# Side-chain swaps in a minibinder against an SRPBCC domain protein

This site posed a mixed chemical problem: aromatic and aliphatic side chains to cover, charged groups close beside them, and a loop whose exposed backbone offered hydrogen bonds. The target was an SRPBCC domain-containing protein from Bacteroidota, possibly a single domain of it. Every structure and outcome here came from prediction, and none was measured.

Target sequence: MADIRHKLTIKAAPAEVYHAITTQEGLSHWWCRNTVAKTETGFVNRFSFGKFVIEMKIMQLAPTQKVVWECLAATEEWIGTKVTFDLEDKDGNTVLRFGHTGWETQTDLFAVCSFDWAMFLRSLKLLCETGEGEPQ

Starting 90-residue minibinder: MNAVELLLRMLDRVPQKEVAARFKAAIRRFAGEGYSPRDAMERAYAEVQALHPFKLGRIADRLLDRREELKREFGEYSDEDFDIVFDVLR

The two are predicted to dock like this:
């Protein structure tokens, strides 16, 4: 098993970051332009990058603190993996600990996604700090 | 003729230059191996998607969103050429 992990500071309150990672409005402005999402445990968010479709079931919502998704559909290597966002309040800013966990092995796709997630998390940081992200 | 040529030219219009270049190279390779225009483009799409699904998806969405503009810009290509290209991207 292998896990992708990132840590970053976002100059925005945890509530703002939580909104950006849970709502259709937020997700569509930093990650995926073509998003169908609801902030509801058990809902399956749908992200479409052309004909590449990702379905993520919301497994846990802890407002301002934690979000967990489980991948139900995507490329084969992603199915059954989890995406995790852990938010810590640090003097009115957010320390975000990100994970994409439960990969079977460290493949070329694992390496590519590690880099891609870093770029998407930078997009999230930009959205929260400036109001404009760089979604795909 | 020339759904392949059409898609290659459309790919010159996107800002994702590295992934577009990879897709163009794969299209040319499969076409050079004797696959039909549709099959060459589908195989190339699948190959690039395996490692670049997000940026390739963004390219596809951008081109599909600009469908009517592209038909005007590349008006020398047939409706059939456009249908093949957009089927591959969709």
């Amino acid at each position: 098993m292998a896990d992708i992990r990132h840590k970053l500071t976002i100059k925005a309150a945890p509530a703002e970051v939580y909104h950006a990672i849970t709502t259709q409005e937020g997700l569509s402005h930093w990650w995926c332009r073509n998003t169908v999402a609801k902030t509801e445990t058990g809902f399956v968010n749908r992200f479409s990058f052309g004909k590449f479709v990702i379905e993520m079931k919301i497994m846990q919502l802890a407002p301002t603190q934690k979000v967990v998704w489980e991948c139900l559909a995507a490329t084969e290597e992603w199915i059954g993996t989890k995406v995790t966002f852990d938010l810590e309040d640090k003097d009115g800013n957010t320390v975000l600990r990100f994970g994409h966990t439960g990969w079977e092995t460290q493949t070329d796709l694992f390496a590519v996604c590690s880099f891609d997630w870093a770029m998407f998390l930078r997009s999230l940081k930009l959205l929260c700090e400036t109001g404009e992200g760089e979604p795909q | 003729m020339n759904a392949v040529e059409l898609l290659l030219r459309m790919l010159d219009r996107v800002p994702q230059k590295e992934v577009a270049a990879r897709f163009k190279a794969a299209i040319r390779r499969f076409a050079g191996e004797g696959y039909s225009p549709r099959d060459a483009m589908e195989r190339a799409y699948a190959e690039v998607q395996a490692l670049h699904p997000f940026k390739l998806g963004r390219i596809a969405d951008r081109l599909l969103d600009r469908r009517e503009e592209l038909k005007r810009e590349f008006g020398e290509y047939s409706d059939e050429d456009f249908d093949i290209v957009f089927d591959v991207l969709r």

In the starting model, binder F54 sat among target F49, F52, I54, W78, D116 and F120. Binder G57, D61 and V88 hydrogen bonded to the target loop at G50 and K51. Each design was built on the template, meaning the best binder up to that point, and all swap positions refer to the binder.

## L to S at position 51, D to Q at position 61

Here's the takeaway for this pair: predicted binding deteriorated sharply. In the template, L51 on helix 3 rested against target D108 and L109, while D61 on helix 4 hydrogen bonded to the backbone of target G50. The variant could not be placed reliably, and the loss could not be pinned on either swap.

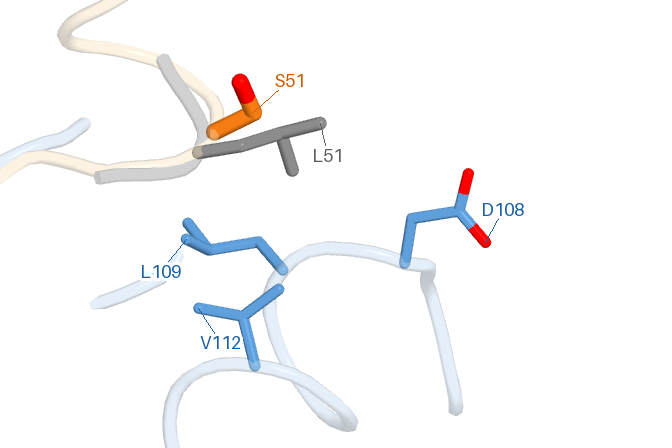
L to S at position 51 beside target D108, L109 and V112, with the old side chain gray, the new one orange and target residues blue. Each close-up shows one of several predicted models, with close polar atoms joined by dashes; the text counts only contacts that most of the models share.

## Y to Q at position 45, G to W at position 57

This design was predicted to associate far less readily than the template. Binder Y45 had leaned on target K51, and G57 had shared a backbone hydrogen bond with target G50. No trustworthy complex emerged. Tryptophan may have crowded that close approach, though losing the tyrosine could also have mattered.

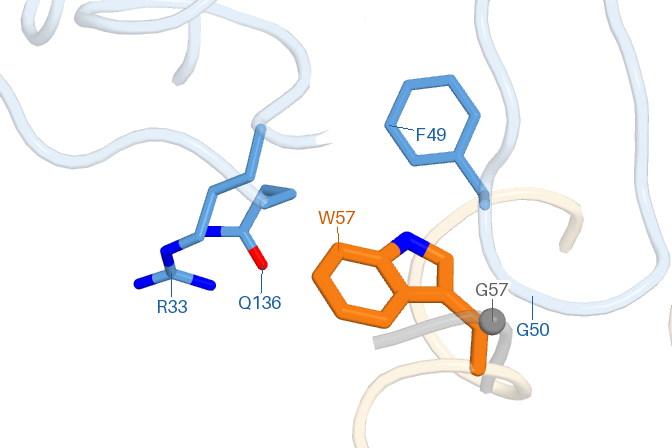
G to W at position 57, with target R33, F49, G50 and Q136.

## A to N at position 50, L to M at position 89

Bottom line on these swaps: poorer predicted binding. Binder A50 had only grazed target L109, as binder L89 had target K51. The variant's placement was uncertain, and such light contacts did little to explain why.

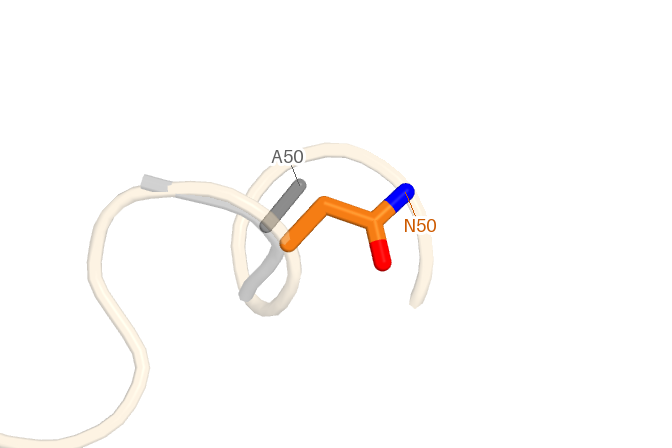
A to N at position 50, with no target residue near enough to draw.

## N to D at position 2

The takeaway here: modelled binding held steady. This loop position had no consistent target contact as either amide or acid, which probably made the added charge harmless. The template stayed unchanged.

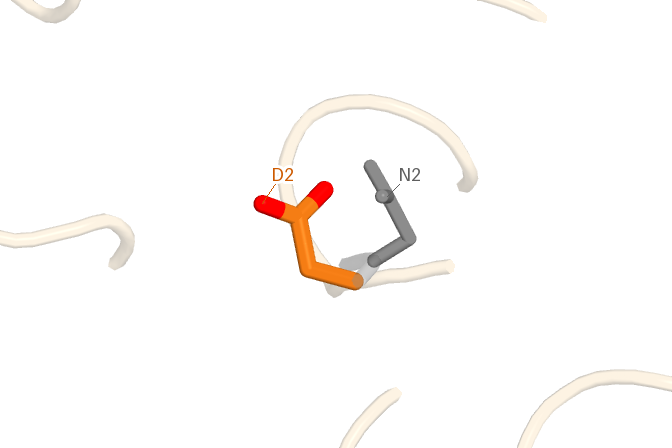
N to D at position 2, with no target residue in range.

## P to D at position 53

The aspartate variant was expected to associate much less readily. Binder P53, on helix 4, had lain against target F52, and after the swap there was no dependable binding arrangement. A carboxylate was probably a poor substitute for a nonpolar ring beside an aromatic surface.

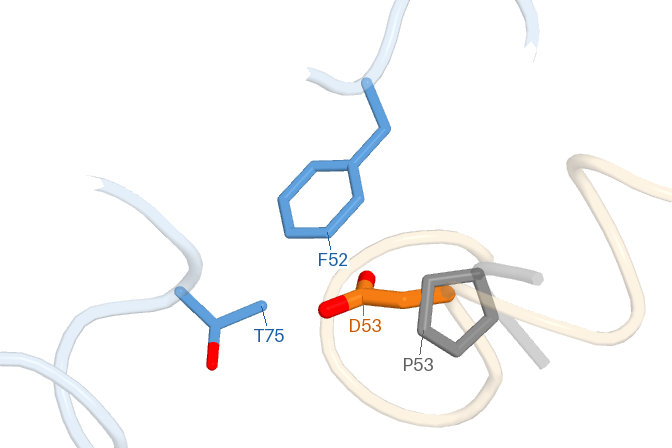
P to D at position 53, with target F52 and T75.

## A to N at position 50

Bottom line on this swap alone: poorer computed binding. Both residues merely brushed target L109, so the contacts gave no explanation. Asparagine favors helices less than alanine does and may have unsettled helix 3.

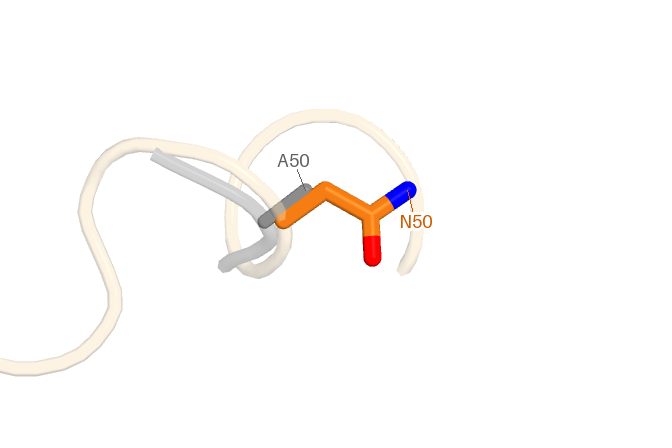
A to N at position 50, with no target residue close enough to show.

## Q to H at position 49, D to T at position 61

Here's the takeaway for this combination: predicted binding fell steeply. Binder Q49 had lightly touched target K51 and F52, and D61 had bonded to target G50. Threonine might not have reached that backbone, but without a reliable complex or separate swaps, the cause stayed open.

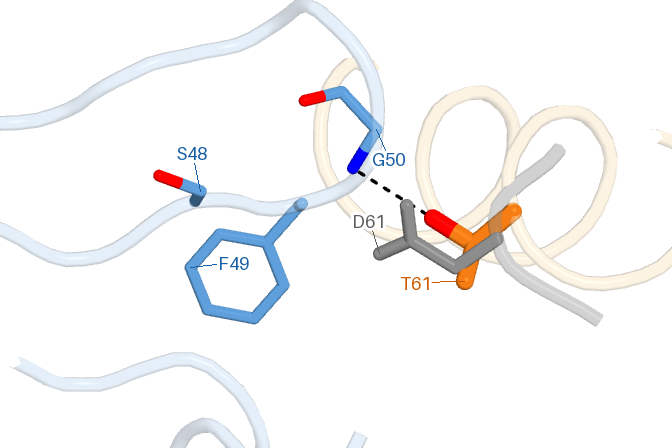
D to T at position 61, with target S48, F49 and G50.

## E to D at position 42

This variant was modelled to associate about as readily as the template. The swap shortened a helix 3 side chain while preserving its charge, and neither version engaged the target consistently. It was not carried forward.

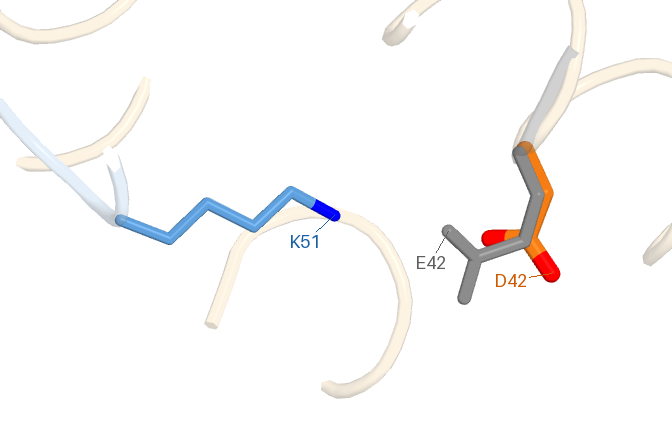
E to D at position 42, with target K51.

## L to E at position 89

Bottom line on the glutamate: far poorer predicted binding. Binder L89, on helix 5, had only skimmed target K51. An acid near a lysine might have formed a salt bridge, yet no convincing complex appeared. The leucine may instead have supported the binder's own packing.

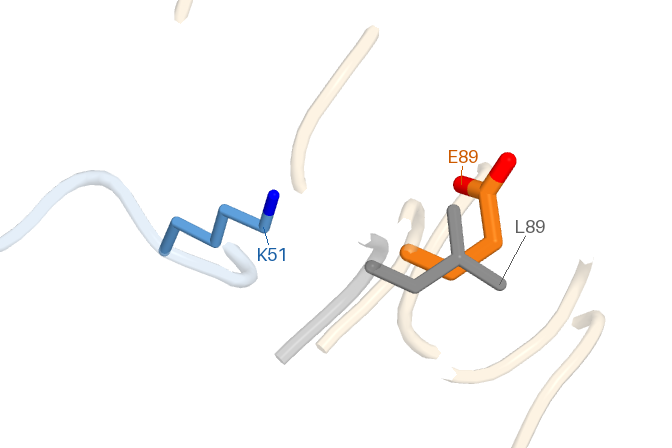
L to E at position 89, with target K51.

## F to M at position 54

The takeaway for methionine: predicted binding improved greatly, and this design became the template. Binder M54, on helix 4, kept phenylalanine's contacts with target F49, F52, I54, W78 and F120, but reached W31 in place of D116. Elsewhere, binder H52 settled against target V112, and binder K55 formed a salt bridge with target D116.

The flexible thioether probably followed this aromatic pocket's shape better than a rigid ring could, letting its neighbors approach as well.

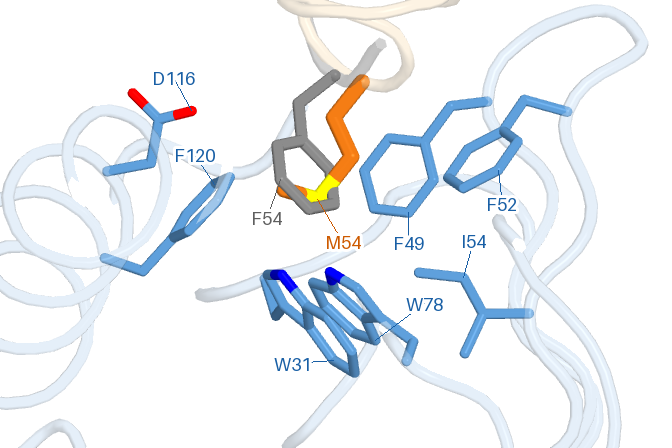
F to M at position 54, among target W31, F49, F52, I54, W78, D116 and F120.

## P to T at position 53

This design was predicted to associate far less readily than the new template. Threonine still met target F52, but binder M54 lost that residue and binder H52 lost target V112. Together with the aspartate result, this suggested that proline's constrained backbone positioned the residues on either side.

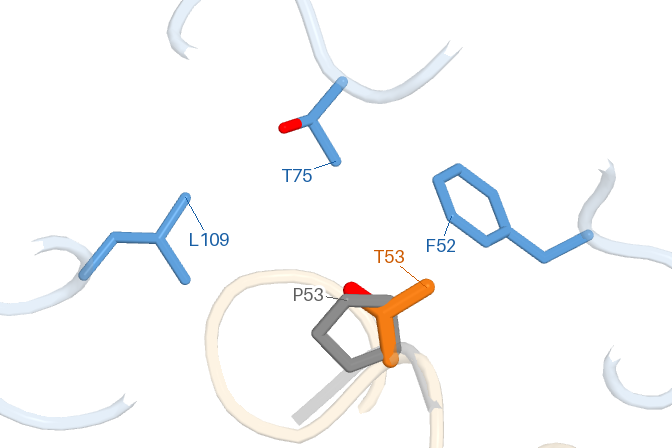
P to T at position 53, with target F52, T75 and L109.

## Y to W at position 45, L to V at position 51

Bottom line on this pair: much poorer modelled binding. Binder W45 still lay on target K51, while V51 kept target D108 and traded L109 for V112. Binder P53 gained target T75 and L109, and binder R90 made a backbone hydrogen bond to target K51.

However, binder G57 lost its bond to target G50, and binder R58 left target R33. The interface appeared to have shifted, with the new contacts failing to compensate.

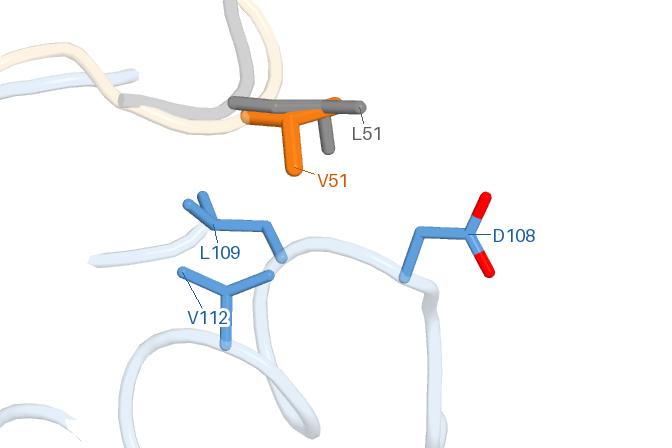
L to V at position 51, with target D108, L109 and V112.

## D to I at position 61

Here's the takeaway for isoleucine: computed binding deteriorated badly. It pressed against target F49 and G50, but its side chain could not hydrogen bond as aspartate had. Binder G57's backbone bond to target G50 also disappeared. Nonpolar contact apparently could not replace those polar links.

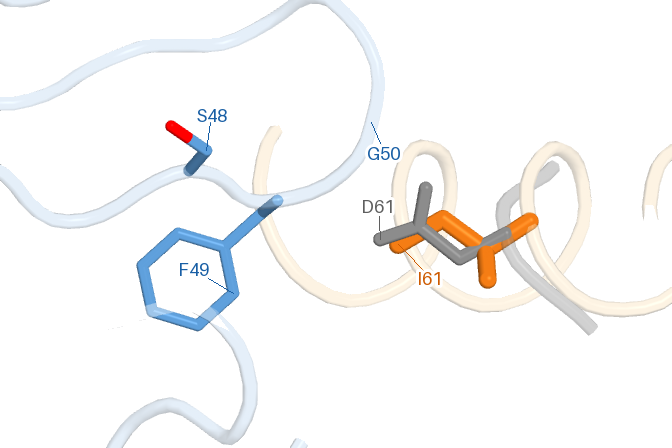
D to I at position 61, with target S48, F49 and G50.

## D to H at position 61

The histidine variant was expected to associate far less readily. The hydrogen bond to target G50 gave way to a glancing contact. Histidine can hydrogen bond, but its bulkier ring probably lacked the geometry for this spot.

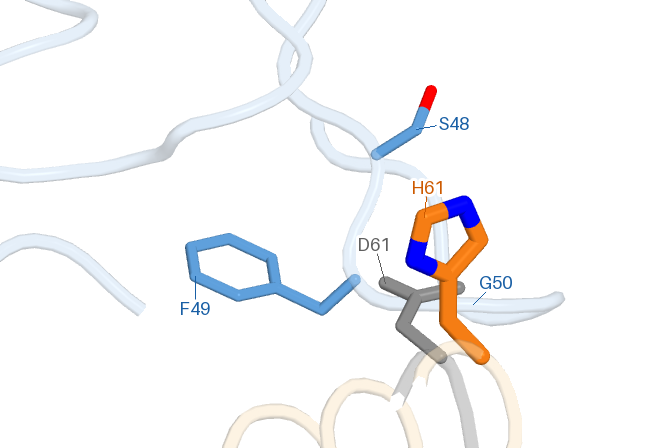
D to H at position 61, beside target S48, F49 and G50.

## Q to E at position 16, R to S at position 90

Bottom line on these swaps: improved predicted binding, so both joined M54 in the template. Before and after, binder position 16 only grazed target Q136, and position 90 only grazed target K51, leaving the gain unexplained by contacts. Both loop swaps made the binder more negative, which may have suited target R33 and K51, but neither was tested alone.

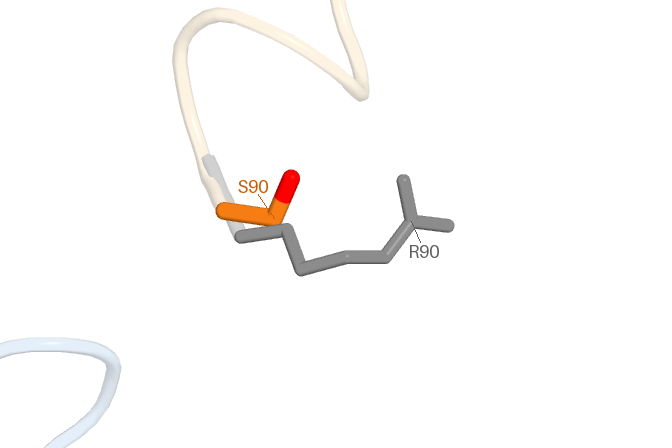
R to S at position 90, with no target residue near enough to draw.

## D to R at position 61

The takeaway for arginine: predicted binding dropped heavily. The bond to target G50 vanished, and the long, positive side chain found no lasting partner on the target. This again pointed to a need for a short hydrogen bond acceptor.

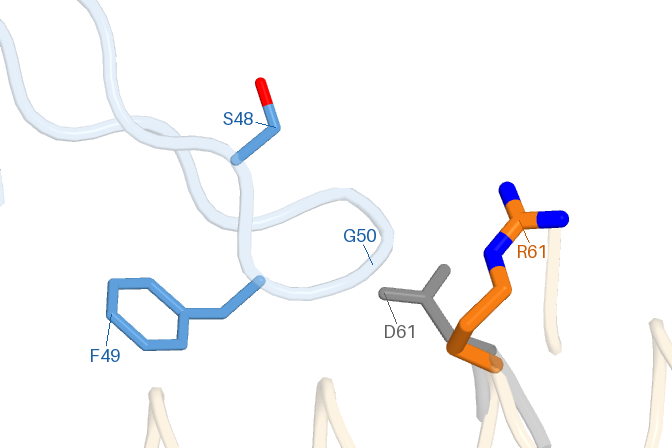
D to R at position 61, with target S48, F49 and G50.

## G to S at position 57

This design was computed to associate much less readily than the template. Serine contacted target F52 in place of glycine's backbone bond to target G50. Binder D61 gained packing against G50, but binder Y45 lost target K51, and M54 lost target W31 and F120. Even a small side chain seemed enough to disturb how helix 4 sat.

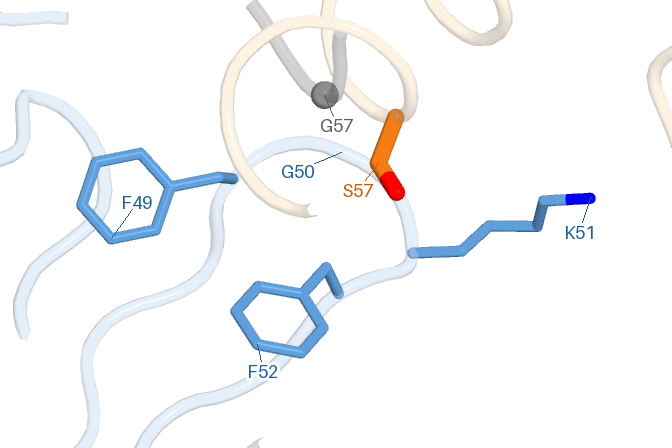
G to S at position 57, with target F49, G50, K51 and F52.

## L to V at position 51

Bottom line on valine alone: poorer predicted binding. It contacted target V112 where leucine had covered D108 and L109, and binder P53 picked up target L109. The shorter, beta-branched side chain probably could not span the same patch.

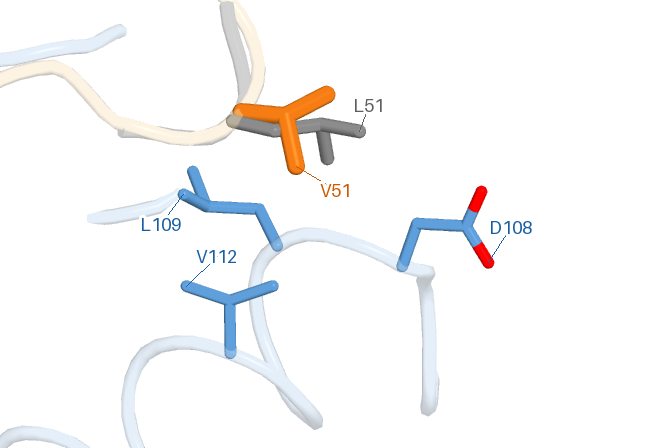
L to V at position 51, beside target D108, L109 and V112.

## K to L at position 55

Here's the takeaway for leucine: predicted binding improved, and the swap was kept. On helix 4, lysine's salt bridge with target D116 gave way to packing against D116 and M119. Binder R58 also lost its contact with target R33, separating a pair of positive charges. Exposed salt bridges often contribute little, so the added nonpolar contact, the reduced repulsion or both may have outweighed the loss.

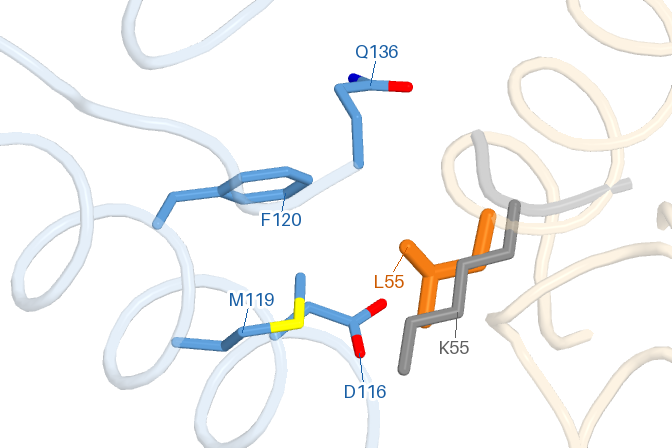
K to L at position 55, with target D116, M119, F120 and Q136.

## The resulting binder and what this target favored

The best design combined Q to E at position 16, F to M at position 54, K to L at position 55 and R to S at position 90. It was predicted to bind far better than the start, with a confidently modelled interface.

Final sequence: MNAVELLLRMLDRVPEKEVAARFKAAIRRFAGEGYSPRDAMERAYAEVQALHPMLLGRIADRLLDRREELKREFGEYSDEDFDIVFDVLS

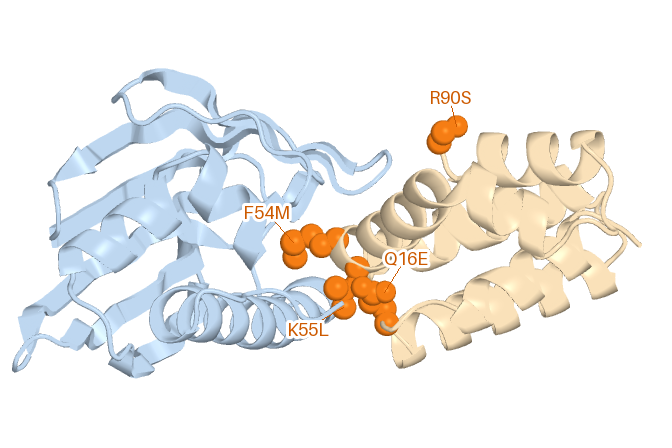
The whole final complex, with the target pale blue, the binder pale orange and side chains that differ from the start as orange spheres.

The predictions favored a nonpolar center with a particular shape. That meant flexible methionine at binder position 54 in the aromatic pocket, leucine at 51 across target D108, L109 and V112, and leucine at 55 against target D116 and M119. Binder P53 lay on target F52, with binder H52 on target V112.

At the target loop, they favored glycine at 57 and aspartate at 61, both bonded to the backbone of target G50. Binder Y45 and a backbone hydrogen bond from V88 held target K51, though neither was probed alone.

The swaps to avoid, by these predictions, were a side chain at 57, a replacement for aspartate at 61, a polar residue at 53 and a shorter one at 51. Light contact did not make a position free to change: asparagine at 50 and glutamate at 89 both weakened predicted binding, while the paired swaps at 16 and 90 strengthened it.